Student: How does a binder grip a helical surface where acidic side chains lie beside hydrophobic ones? Covering the hydrophobic groups is favorable, but taking water away from a carboxylate has a cost. The target is a phage tail protein, and the binder is a nanobody.

Target sequence: MKIKVSQLSNRVHEVKRSNRNMEKMYDLQLMMAKADDIADMEPVEIIKIQRDMLHDSIDFLTTVLGLNKQETEKLGDLEFADTIQAVNYTFERMMGMSDEDIDLAAKKQDASKSKD

Starting nanobody: QVQLQESGGGTVQPGGSLKLSCSAAPEDAPKFKMVGWFRQAPGQEREFVAGIRRAFSVTYYADSVKGRFTISRDNAMNAVYLQMNSVKAEDTAVYYCAAVTRTVLRPRAELMEYWGQGTQVTVSS

Tutor: Each trial tests mutations against the parent, meaning the best design so far. However plausible they look, the structures and binding effects are all computed, and none is measured. Numbering runs sequentially along each chain and follows no antibody scheme.

Student: In the binder's CDR2, A55 touches target A35 and D36, and its backbone hydrogen-bonds to D36. What does A55L do?

Tutor: Predicted affinity falls. The variant has no reliable placement on the target, so its contacts are unknown. With the backbone so close to the target helix, there may be too little room for leucine.

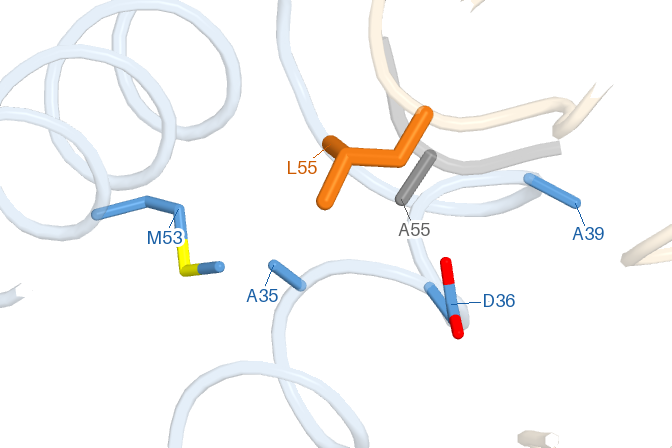
A55L near target A35, D36, A39 and M53, with the old side chain gray, the new one orange and target residues blue. Only one of the repeated predictions is pictured each time, with dashes for its possible hydrogen bonds; the text counts only contacts that most of the models share.

Student: Next door, binder F56 lies against target A35, I49, Q50, M53 and F80. How does F56W fare?

Tutor: It ranks about level, and the parent stays. Tryptophan keeps only Q50 and F80, and binder R54 loses its salt bridge to target D40. This largely hydrophobic patch seems to accept a larger ring without rewarding it.

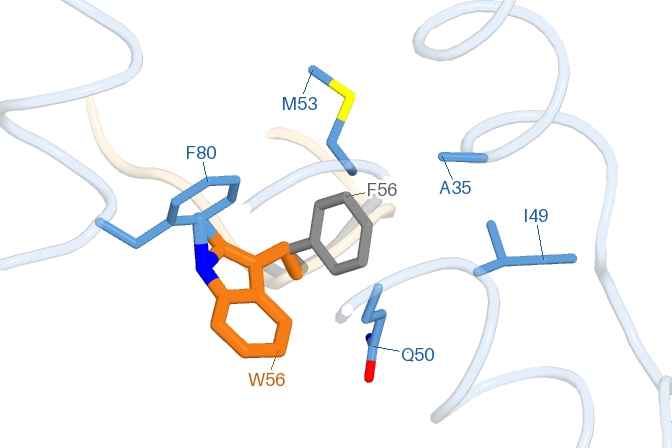
F56W among target A35, I49, Q50, M53 and F80.

Student: What about R54N with F56Q, changing both the arginine paired with target D40 and that same phenylalanine?

Tutor: The pair scores below the parent, and its binding mode is uncertain. Glutamine probably suits the hydrophobic patch poorly, and asparagine cannot form a salt bridge, but the two effects cannot be separated.

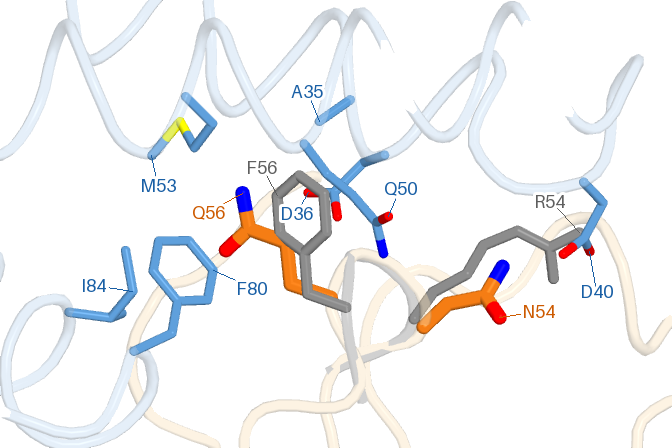
R54N and F56Q laid onto the parent's pose, near target D36, D40, Q50, M53 and F80.

Student: Binder Y60 rests against target Q85 and hydrogen-bonds to N88. What happens with Y60R?

Tutor: It ranks lower. No dependable complex emerges, so contacts cannot explain the drop. A flexible, charged side chain may be a poor match for this neutral spot, even with acids elsewhere on the surface.

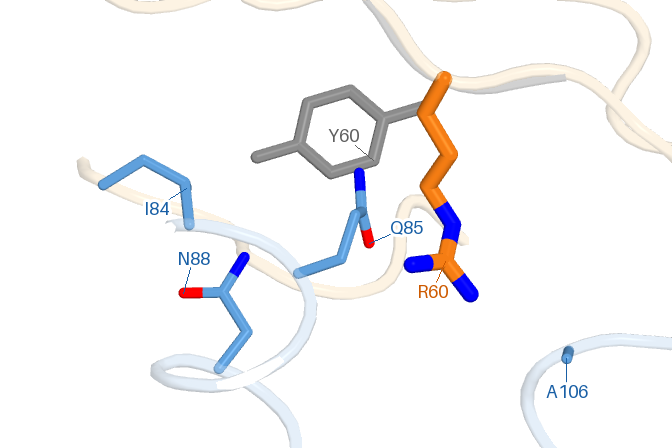
Y60R laid onto the parent's pose, with target I84, Q85, N88 and A106.

Student: In CDR3, binder T103 touches target A33 and hydrogen-bonds to D36. How does T103Y compare?

Tutor: It is predicted to be tolerated, with no real gain, so the parent is unchanged. Tyrosine touches target M32 and A33 but gives up the bond to D36. Binder R54 also loses its salt bridge, while Y60 and R106 lose contacts with target Q85. The added packing may roughly offset those losses.

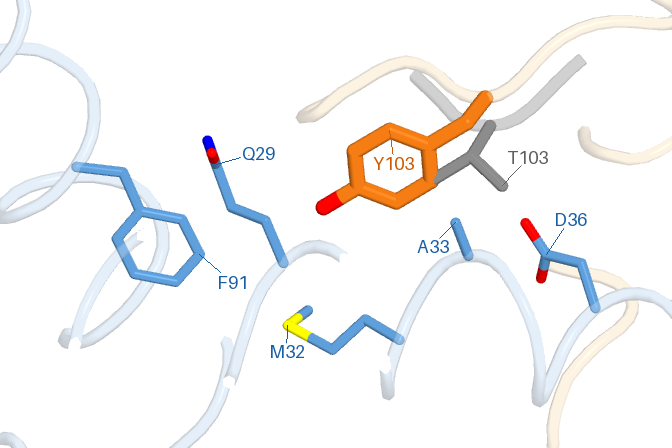
T103Y beside target Q29, M32, A33, D36 and F91.

Student: And T103S, at that same threonine beside target A33 and D36?

Tutor: Predicted affinity rises, and this becomes the parent. Serine keeps both the A33 contact and the hydrogen bond to D36. Binder R53 now settles against target M32 and D36, although R54 loses its salt bridge to D40. Dropping the methyl while keeping the hydroxyl plausibly lets neighboring residues fit more closely.

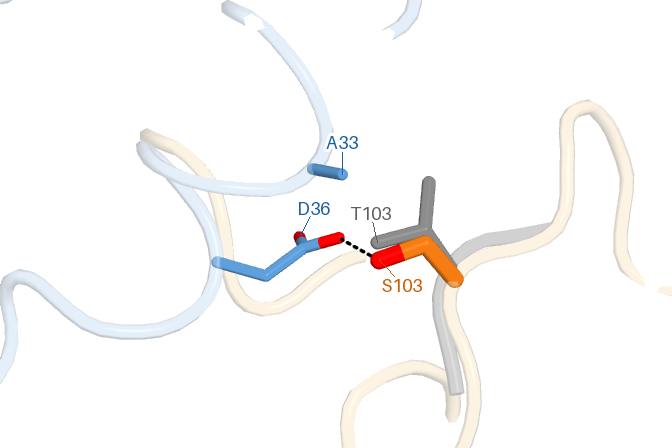
T103S with target A33 and D36.

Student: In this parent, binder R54 touches target D36 and A39. Binder L105 touches target F91, and its backbone hydrogen-bonds to N88. What do R54N and L105W do together?

Tutor: The variant ranks far lower and cannot be placed with confidence. Tryptophan may be too bulky for the leucine's site, and asparagine may lose the arginine's packing. This trial alone cannot divide the blame.

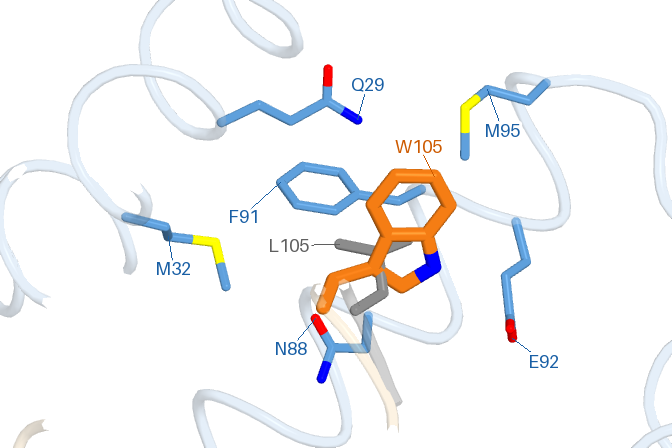
L105W near target M32, N88, F91, E92 and M95.

Student: Binder K33, in CDR1, touches target D36 and forms a salt bridge with D37, while binder R108 now pairs with target E92. What about K33S with R108L?

Tutor: Predicted affinity is much lower, and there is no trustworthy pose to inspect. Each mutation removes a positive partner from a target acid. That is a likely cost, though neither mutation is tested alone.

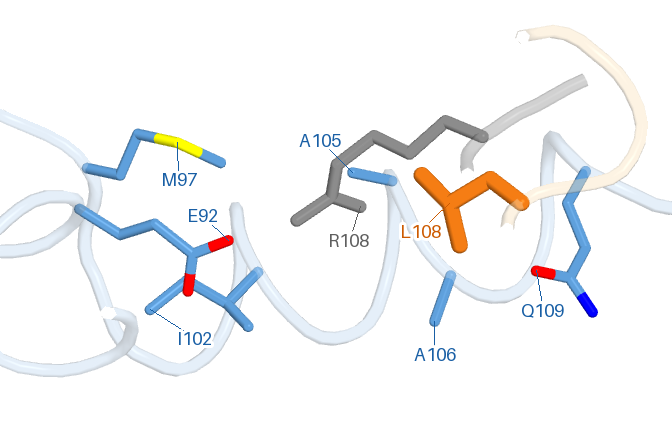
R108L near target E92, M97, I102, A105 and A106.

Student: Binder R53 lies along target M32 and D36 and makes a salt bridge with D36. How does R53I do?

Tutor: It is predicted to be severely damaging. The new contacts are unresolved, but this single mutation points to a need for the arginine. Its hydrocarbon stem can meet methionine while its charged tip meets aspartate, and a short, branched isoleucine cannot do both.

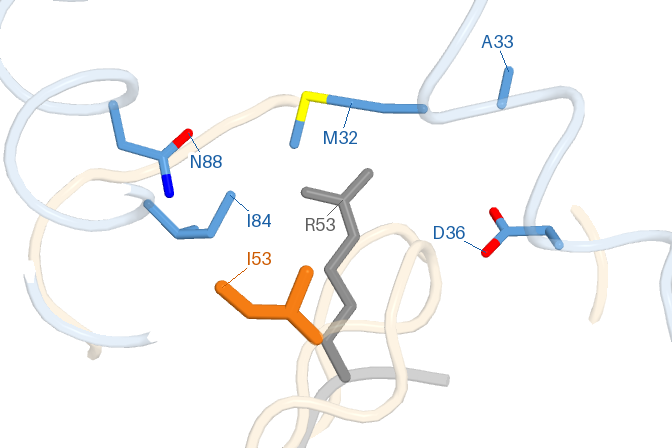
R53I with target M32, A33, D36, I84 and N88.

Student: Binder Y60 touches just Q85 on the target in the current parent. What does Y60M change?

Tutor: Predicted affinity is about the same, and tyrosine stays. Methionine keeps the Q85 contact, and a hydrogen bond appears between the backbones of binder F48 and target A106. Taken with Y60R, this suggests that the ring is dispensable but an uncharged side chain is preferred.

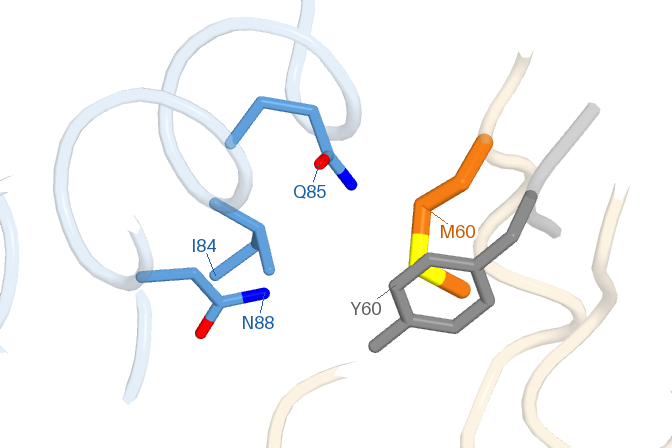
Y60M beside target I84, Q85 and N88.

Student: Binder R106 and R108 both form salt bridges with target E92, and R106 also hydrogen-bonds to Q85. What comes of R106N with R108Y?

Tutor: The pair scores far above the parent, and both mutations are carried forward. N106 and Y108 each hydrogen-bond to target E92, and the tyrosine lies against E92, A105 and A106. Elsewhere, binder F56 gains target M32, while R53 loses some packing against D36. Neutral donors seem to satisfy this glutamate while the ring covers nearby alanines, but the credit belongs to the mutations jointly.

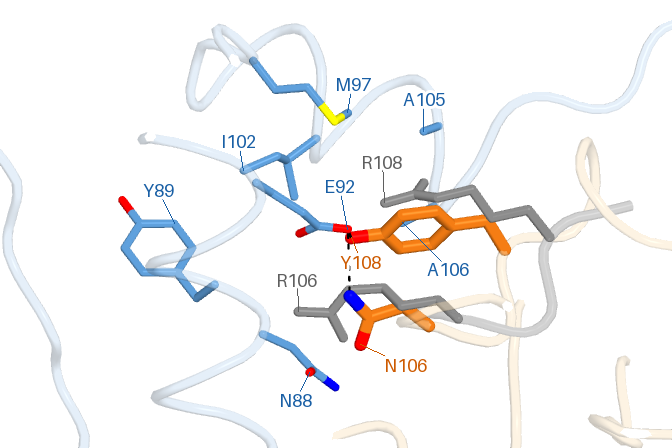
R106N and R108Y near target N88, E92, I102, A105 and A106.

Student: Back in CDR2, binder V58 touches target A81 and I84. What is the effect of V58L?

Tutor: It is predicted to be advantageous and joins the parent. Leucine keeps those contacts and also reaches target M32 and F80. Its extra carbon probably fills hydrophobic space that valine leaves open.

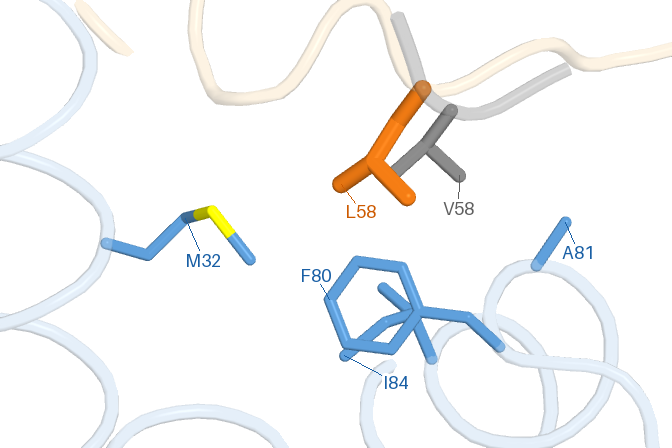
V58L among target M32, F80, A81 and I84.

Student: Binder K33 still touches target D36 and pairs with D37. How does K33Y fare?

Tutor: Predicted affinity falls sharply. Tyrosine still touches D36, but offers D37 a neutral hydrogen bond in place of the salt bridge. The positive charge therefore seems important beside these adjacent aspartates, which also fits the trial containing K33S.

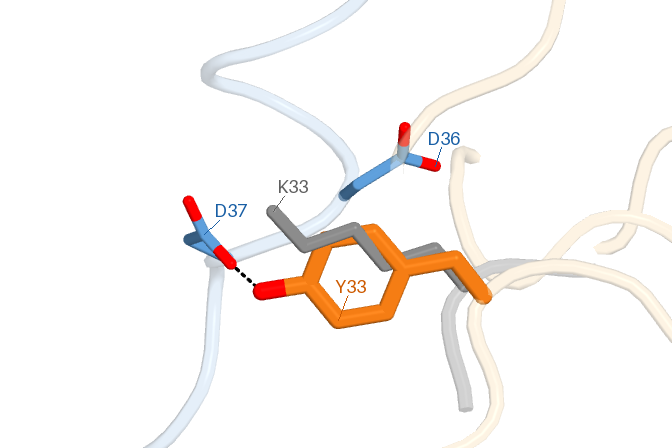
K33Y with target D36 and D37.

Student: What about R53I with Y108P? Binder R53 contacts target M32 and D36, and Y108 contacts target E92, A105 and A106.

Tutor: That variant ranks far below the parent, and its position on the target is uncertain. R53I is already very damaging alone in an earlier parent. Proline removes the aromatic ring and hydroxyl and constrains the backbone, but its own cost is unknown.

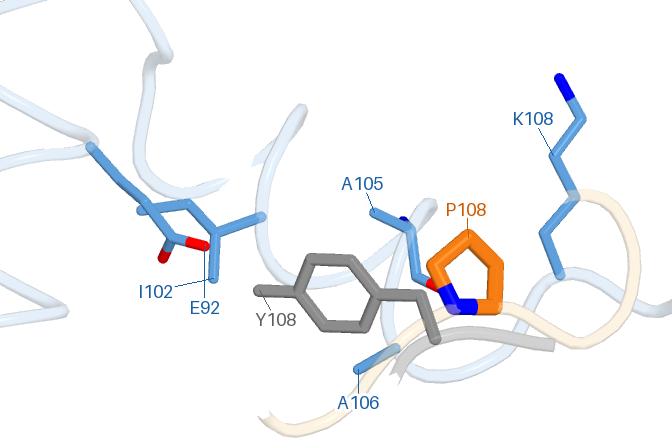
Y108P laid onto the parent's pose, near target E92, I102, A105 and A106.

Student: Binder L105 now touches target N88 and F91, with its backbone bonded to N88. What does L105W do by itself?

Tutor: Predicted affinity is far lower, so leucine stays. Tryptophan keeps the backbone bond but leaves F91 for target M32, A35, M53 and I84. Binder N106 gains contacts with target N88, and binder A109 gains a backbone bond to target A106. However, binder R53 loses target M32, and R54 loses its hold on D36. The large ring probably disturbs how CDR2 sits, so new contacts need not mean a better fit.

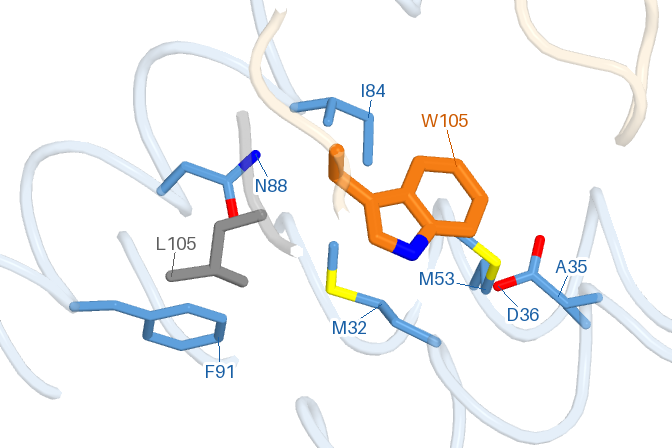
L105W among target M32, A35, M53, I84, N88 and F91.

Student: Which design ranks highest overall?

Tutor: The one carrying V58L, T103S, R106N and R108Y. Its predicted affinity is far higher than that of the starting design, and its interface is modelled with moderate confidence.

Final sequence: QVQLQESGGGTVQPGGSLKLSCSAAPEDAPKFKMVGWFRQAPGQEREFVAGIRRAFSLTYYADSVKGRFTISRDNAMNAVYLQMNSVKAEDTAVYYCAAVTRSVLNPYAELMEYWGQGTQVTVSS

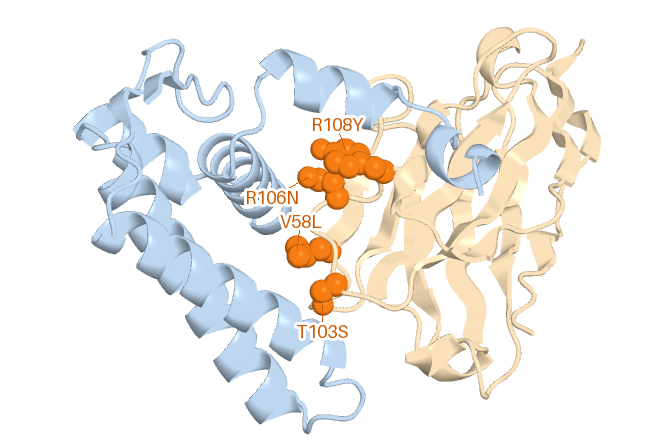
The whole final complex, with the target pale blue, the binder pale orange and the side chains that differ from the start as orange spheres.

Student: So what does this target want from a binder?

Tutor: The predictions favor treating its acids differently. Target D36 and D37 call for positive partners, binder R53 and K33, with a small hydroxyl-bearing serine at 103 alongside. Target E92 is better served by the neutral pair N106 and Y108 than by arginines, with the tyrosine also covering target A105 and A106.

For the hydrophobic surface, they favor an aromatic ring at binder position 56 against target F80 and its neighbors, leucine at 58 reaching target M32, F80, A81 and I84, and leucine at 105 against target F91. Binder position 60 accepts tyrosine or methionine.

They argue against removing the charge at binder position 33 or 53, putting arginine at 60, or adding bulk at 55 and 105, where the binder's own backbone hydrogen-bonds to the target.